An aspartate on a loop, set between two strands and near a group of helical residues, marked this site on NrdH-redoxin from Mycobacteriales. Facing it was a nanobody of 124 residues.

The target: MTITVLTQPNCAACRWVTKSLDAEGLPYELRDVRDDPSAEDLLVGIYQRLRPGMHPQTPVTILEDHGIVFGPDIRSRLRELRQASAA

The starting nanobody: EVQLVESGGGVVQPGRSLRLSCAASGFLIKYVPMHWVRQAPGKGLEWIGNIQPDGSTYYNPSLKSLVTISRDDSTNTLYLQMNSLRAEDTAIYYCAKEKPGSDSSDFTKLLDYWGKGTLVTVSS

Backbone model:
């Protein structure tokens, strides 16, 4: 599973995401929206499509094939995906 | 392994209704925008509509009064309800999974996994 985390500097919630992924031993790519215009465009596009009218915020975690996680709590999503995979 | 399997197609008379199913595996449809697309004989692909993770639905304006998209998260199954069927609704109907983070206006570039389709023939 390919994991991408859209981040920015001084983002405590982003650090919680990476700590959670590290604890699970899951590899991921970080893309900083402040210095990568394509990552900023991606963040804006995700919000426009999935949360129209809301201000784009980091973190956003992209789980290949398994959807988007907004905000810091990816542990609940990962648990659910493991349970579905085991079934 | 992501897999999508459509069913429920067949021969129906004009004016009748039909519900198509799409059984999904390898991912949870509740977290991914899901789409229905059709292709009439000799024609290009026509987008029917989608359902978002939050349950919101969006439809091709030319079809919105005739179709309803829904899903059952407990069975991981997507549905297309079609009403008042006409001969021009004869097509292969596909369900498709949206690739996260795509921003293309071309819906075929948004969709990374497709089912094999189910044929609907509207004929008297």
């Amino acid at each position: 599973m390919t994991i991408t985390v859209l981040t920015q500097p001084n983002c405590a919630a982003c650090r919680w995401v990476t700590k959670s992924l590290d604890a699970e031993g899951l590899p991921y790519e970080l893309r900083d929206v402040r210095d990568d215009p394509s990552a900023e465009d991606l963040l804006v596009g995700i919000y426009q499509r999935l949360r129209p009218g809301m201000h784009p915020q980091t973190p956003v975690t992209i789980l290949e094939d398994h959807g988007i996680v907004f905000g810091p709590d990816i542990r609940s999503r990962l648990r659910e995906l493991r349970q579905a995979s085991a079934a | 392994e992501v897999q999508l399997v459509e069913s429920g197609g067949g021969v129906v008379q004009p004016g009748r209704s039909l519900r198509l199913s799409c059984a999904a595996s390898g991912f949870l449809i509740k977290y991914v925008p899901m789409h229905w697309v059709r292709q009439a004989p000799g024609k290009g692909l026509e987008w029917i509509g989608n359902i978002q993770p939050d349950g919101s639905t969006y439809y091709n304006p030319s079809l919105k009064s005739l179709v309803t998209i829904s899903r059952d998260d407990s069975t991981n199954t997507l549905y297309l309800q079609m009403n008042s069927l006409r001969a021009e609704d004869t097509a292969i109907y596909y369900c498709a999974k949206e690739k996260p983070g795509s921003d293309s206006s071309d819906f075929t570039k948004l969709l990374d996994y497709w089912g094999k389709g189910t044929l609907v023939t509207v004929s008297s």

Every structure and every shift in binding came from computation, with nothing measured. Numbering ran sequentially along each chain.

That aspartate, the target's Asp65, formed a salt bridge with the nanobody's Lys97. The nanobody's Lys30 and Glu98 likewise paired with the target's Glu80 and Arg49. The nanobody also laid Leu28 and Tyr31 against a helix, and Pro100 against a strand. Each mutant was made from, and compared with, the best design so far, the parent.

The first swap, P33V in CDR1, gave what was expected to be a much stronger binder. Proline had grazed the target's Leu50, and valine grazed both Arg49 and Leu50. So small a difference hardly explained the gain, though removing the proline ring may have relaxed the backbone. This mutant became the parent.

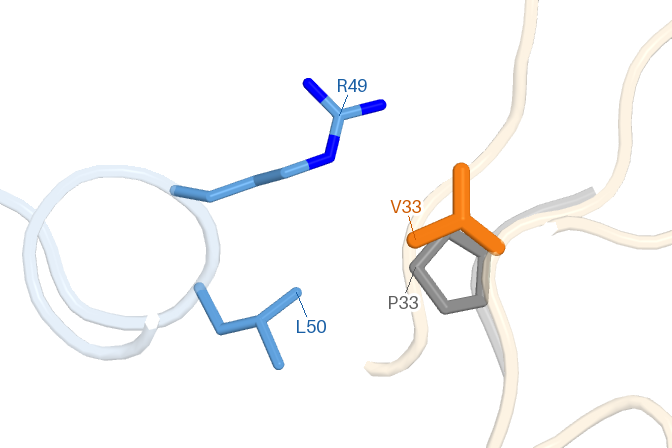
P33V, with the old side chain gray, the new one orange, and the target's Arg49 and Leu50 blue. Here and below, any dashes link polar atoms that lie close in one sampled model; the description keeps to bonds found in a majority of the models.

With P53E/S56T in CDR2, a weaker binder was expected. Position 53 traded packing on the target's Leu50 for a salt bridge to Arg51, while position 56 had no lasting contact either way. The new charge pair apparently did not cover the cost of the two swaps.

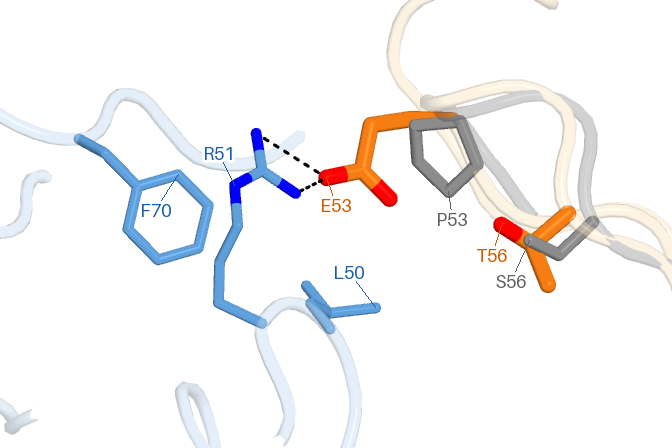
P53E/S56T beside the target's Leu50, Arg51 and Phe70.

L28I/D112S was expected to bind far more weakly. In CDR1, isoleucine kept leucine's contacts with the target's Glu80, Leu81 and Ala84. In CDR3, serine removed a negative charge near the target's Asp65, whose backbone gained a hydrogen bond from the nanobody's Lys97. These contacts left the drop unexplained.

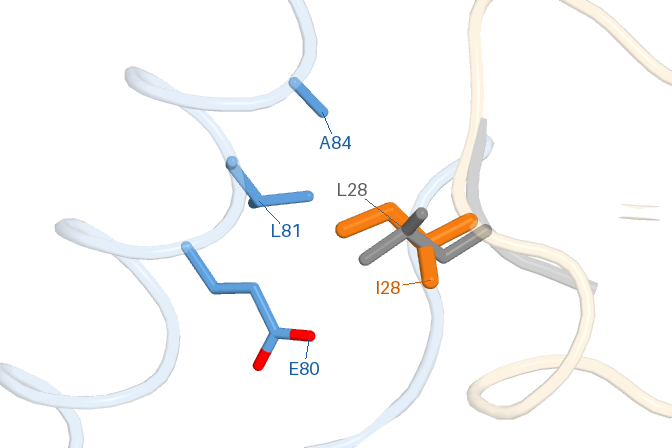
L28I against the target's Glu80, Leu81 and Ala84.

F27L, in CDR1, also made for a much weaker predicted binder. Both side chains only brushed the target's Asp65 and His66, but the nanobody's framework Val2 lost its packing on Asp65. Perhaps the ring had helped position its neighbors.

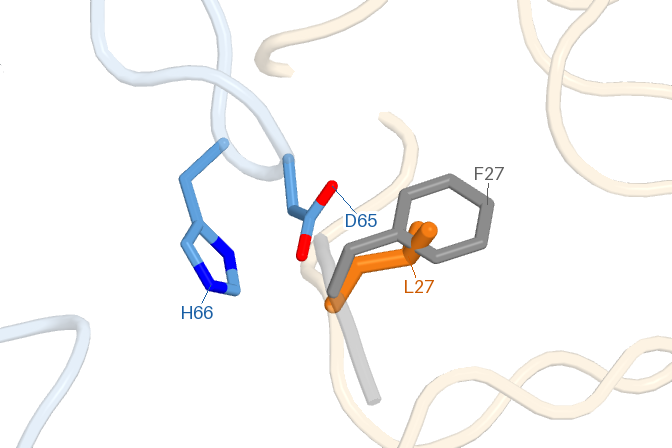
F27L near the target's Asp65 and His66.

For F27Y/Y113L, the expectation was weaker binding. Tyrosine at 27 kept the same glancing contacts, whereas leucine at 113, in CDR3, gave up the old ring's packing on the target's Asp65. That loss was a plausible cause, though neither swap was tried alone.

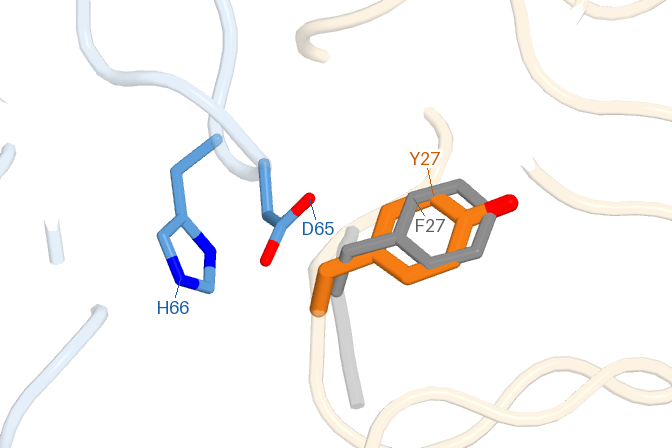
F27Y near the target's Asp65 and His66.

P53D was expected to bind about as well as the parent, and was not kept. Aspartate bridged to the target's Arg51 where proline had rested on Leu50, seemingly an even exchange.

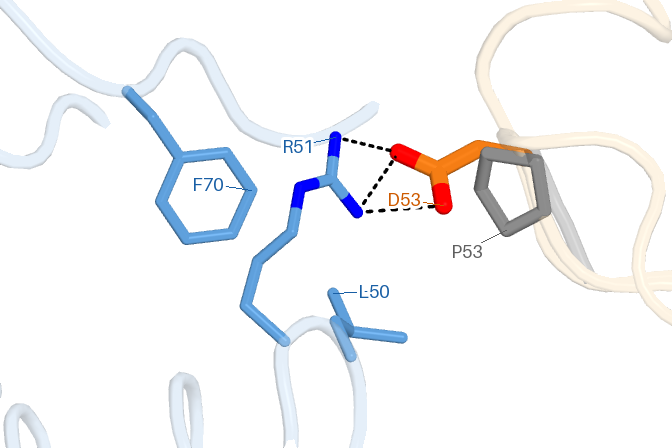
P53D with the target's Leu50, Arg51 and Phe70.

Y31F likewise left expected binding about level, so the tyrosine stayed. Without its hydroxyl, this CDR1 ring lost a hydrogen bond to the target's Glu80 but packed on Leu81 as well as Arg77 and Glu80. The nanobody's Leu28 lost its packing on Glu80 and Leu81, while its Gln52 bonded to the target's Arg49 backbone and its Pro100 reached Asp65. Gains and losses may have cancelled.

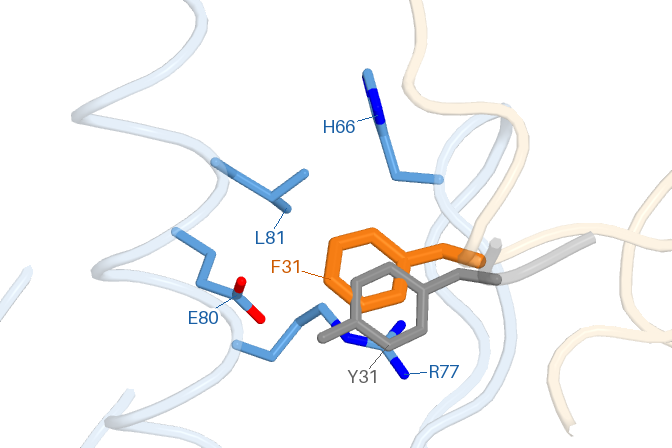
Y31F among the target's His66, Arg77, Glu80 and Leu81.

The CDR3 mutant L110Y was expected to be a weaker binder. The larger side chain still only skimmed the target's Arg49, and the nanobody's Pro100 came away from the target's Gly67, suggesting that the bulk disturbed the loop.

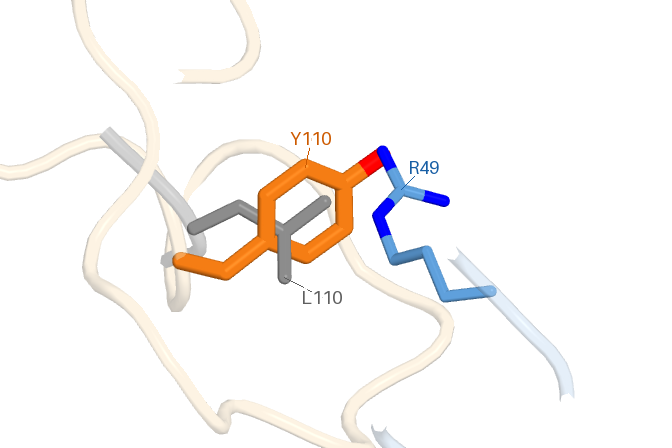
L110Y beside the target's Arg49.

S102A/T108R, also in CDR3, yielded a stronger predicted binder and became the parent. Neither old residue had touched the target consistently. Alanine now just reached the target's Arg49, and the new arginine found no regular partner, so the contacts said little about the gain.

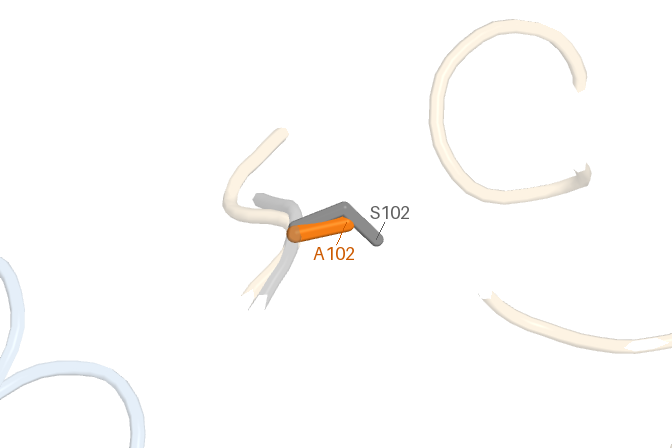
S102A, with no target residue close enough to be drawn.

From V33P/S56T, a much weaker binder was expected. Proline grazed the target's Arg49 and Leu50, where valine in this parent grazed only Leu50, and position 56 stayed out of steady contact. The result mirrored the first mutant, pointing to the restored proline, although the threonine could have contributed.

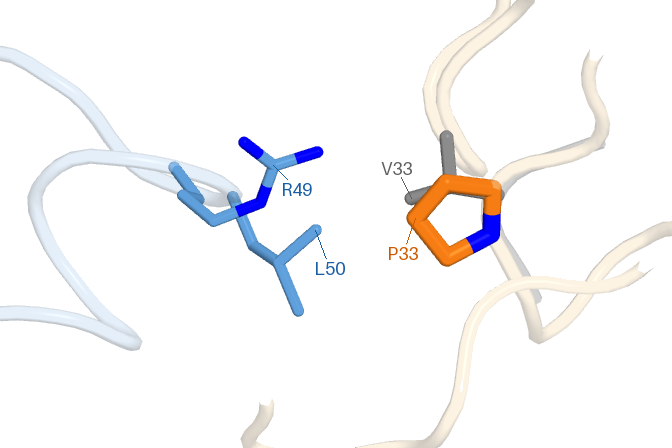
V33P near the target's Arg49 and Leu50.

L28H/D112G was expected to be far weaker too. Leucine had lain against the target's Glu80, Leu81 and Ala84, and aspartate near Asp65, but the mutant could not be placed reliably. A more polar residue at 28 or a looser backbone at 112 might have been responsible.

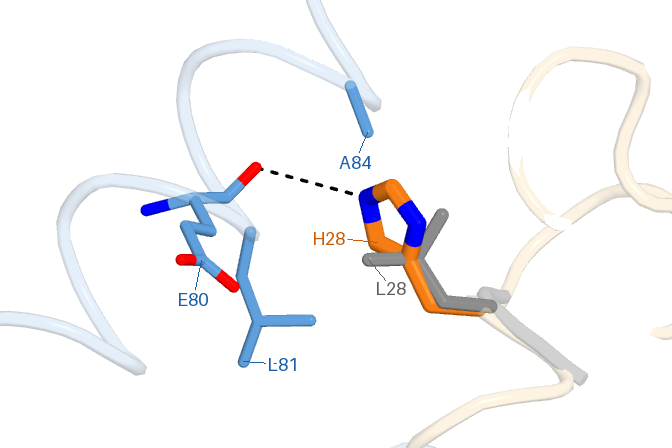
L28H with the target's Glu80, Leu81 and Ala84.

D54Y/E98R sharply weakened expected binding, and left no trustworthy model of the complex. In the parent, Asp54 of CDR2 had only brushed the target's Leu50, whereas Glu98 of CDR3 had packed and paired with the target's Arg49. Setting arginine against arginine was the likelier problem, though it was not isolated.

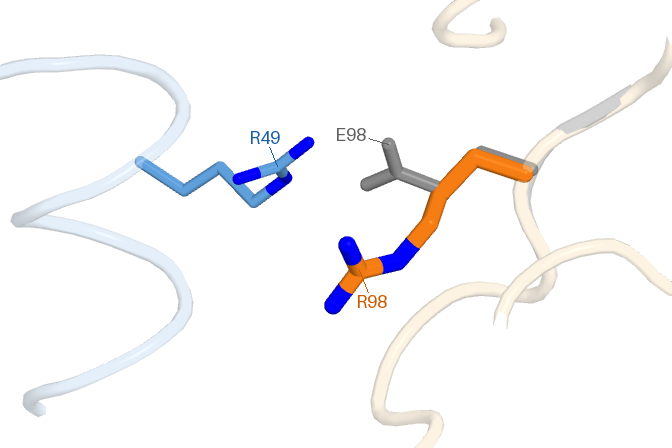
E98R, laid onto the parent's pose, beside the target's Arg49.

The mutant P53D/D103T was expected to be a stronger binder, and both swaps were carried forward. Aspartate replaced a faint touch on the target's Leu50 with a salt bridge to Arg51. In CDR3, threonine settled on the target's Gly45, where the old aspartate had had no stable contact. The nanobody's Pro100 and Leu110 also gained packing on the target's Asp65 and Arg49, respectively. Since P53D alone had been neutral in an earlier parent, the threonine or the combination probably mattered.

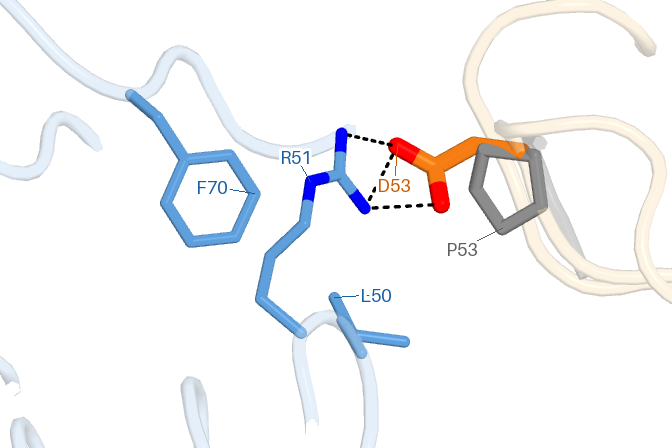
P53D facing the target's Leu50, Arg51 and Phe70.

After L28K/G101A, weaker binding was expected. Lysine exchanged leucine's packing along the helix for a salt bridge to the target's Glu80, but the nanobody's Lys30 lost its own. In CDR3, glycine had skimmed the target's Leu42, Ile46, Ile62 and Ile68. Alanine packed on Ile46, while neighboring Pro100 shifted from the target's Asp65 and Gly67 to Glu64. The new contacts seemed to come at the expense of old ones.

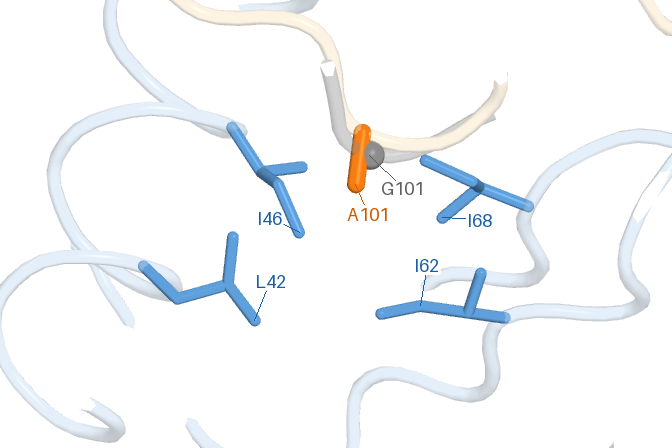
G101A among the target's Leu42, Ile46, Ile62 and Ile68.

D53N/Y113R was expected to be a much weaker binder. Neutral asparagine lost the bridge to the target's Arg51, while arginine formed one with Asp65, which tyrosine had only grazed in this parent. The nanobody's Pro100 and Leu110 also lost their recently gained packing. One salt bridge apparently could not stand in for all that.

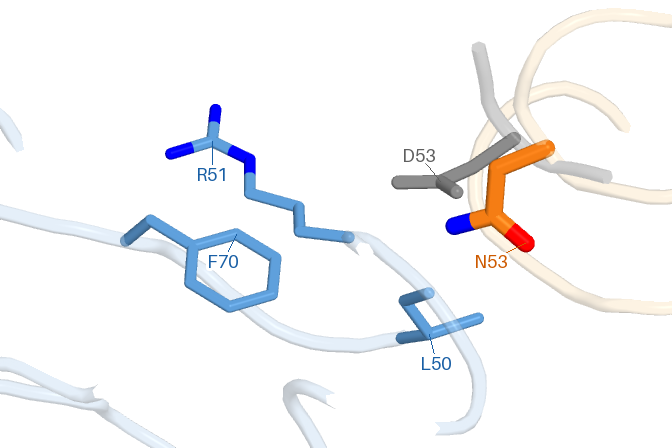
D53N near the target's Leu50, Arg51 and Phe70.

The single swap K97E produced a far weaker predicted binder. This CDR3 lysine had both packed and paired with the target's Asp65, and with glutamate no dependable pose emerged. Repulsion between two negative charges was the natural reading.

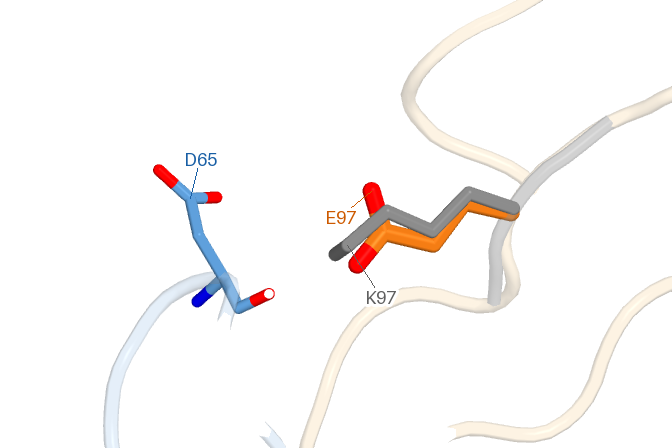
K97E, laid onto the parent's pose, beside the target's Asp65.

With Y31Q, expected binding again fell steeply. Tyrosine had lain on the target's Arg77 and Glu80 and hydrogen-bonded to the latter, while the mutant's placement was uncertain. Because phenylalanine had been tolerated, the ring appeared to matter more than the hydrogen bond.

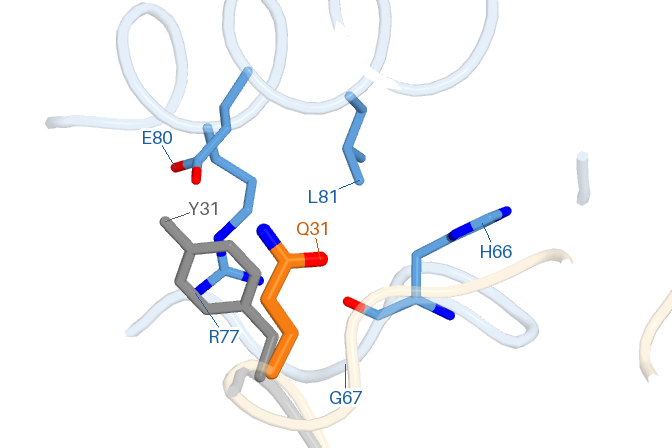
Y31Q, laid onto the parent's pose, with the target's His66, Gly67, Arg77, Glu80 and Leu81.

P100N, in CDR3, was expected to bind more weakly. Asparagine kept proline's packing on the target's Gly67 and Ile68, lost that on Asp65, and added hydrogen bonds to the backbone of Leu63, Glu64 and Gly67. Those bonds may not have repaid the loss of rigidity and the cost of stripping water from an amide.

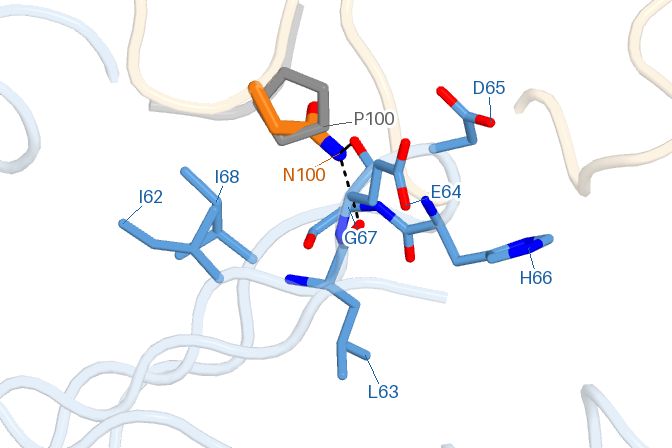
P100N along the target's residues Ile62 to Ile68.

L28I/D53F was expected to be a much weaker binder. Isoleucine again preserved the contacts with the target's Glu80, Leu81 and Ala84. Phenylalanine gave up the bridge to the target's Arg51 to rest on Leu50, and the nanobody's Thr103 gained packing on the target's Ile46. The lost bridge may have hurt, but so may isoleucine's branching, since both mutants carrying it fared poorly.

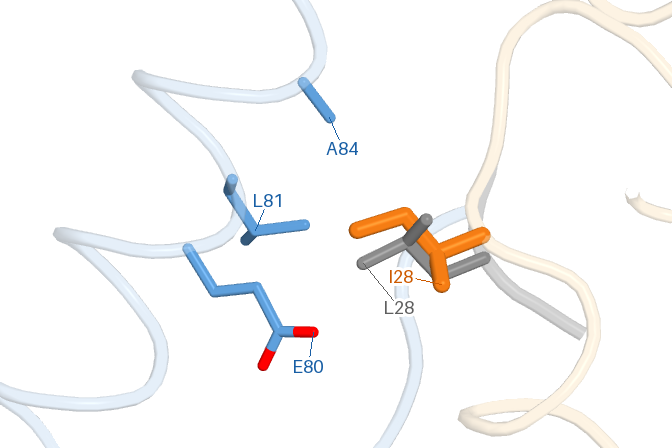
L28I beside the target's Glu80, Leu81 and Ala84.

The best design overall therefore carried P33V/P53D/S102A/D103T/T108R. Its interface was modelled with confidence, and it was expected to be a much stronger binder than the starting nanobody.

Its sequence: EVQLVESGGGVVQPGRSLRLSCAASGFLIKYVVMHWVRQAPGKGLEWIGNIQDDGSTYYNPSLKSLVTISRDDSTNTLYLQMNSLRAEDTAIYYCAKEKPGATSSDFRKLLDYWGKGTLVTVSS

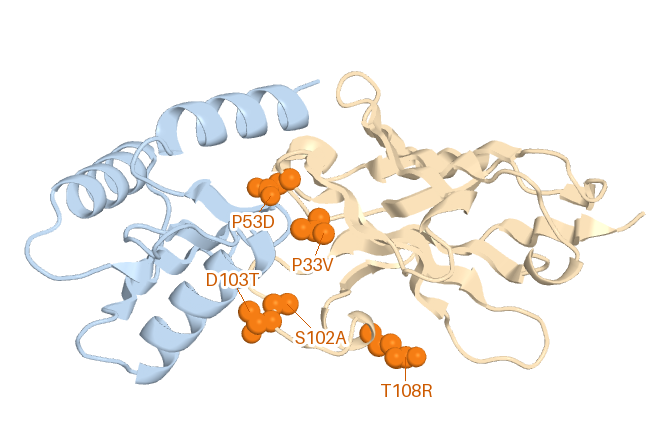
The whole final complex, with the target pale blue, the nanobody pale orange, and side chains that differ from the start as orange spheres.

What, then, did this target want? The predictions favored opposite charges at four points: the nanobody's Lys97, Glu98, Lys30 and Asp53 against the target's Asp65, Arg49, Glu80 and Arg51, respectively, with the clearest evidence for Lys97. Around these pairs, they favored a nanobody with leucine at 28 and an aromatic ring at 31 on the helix, proline at 100 on the strand, and, alongside Asp53, threonine at 103 against the target's Gly45. At the rim, valine at 33, phenylalanine at 27 and leucine at 110 were preferred despite modest contact.

The predictions argued against reversing the paired charges, putting polar side chains at 28, 31 or 100, and restoring proline at 33. Nor did an added salt bridge or hydrogen bond guarantee stronger expected binding, especially when existing packing was given up to make it.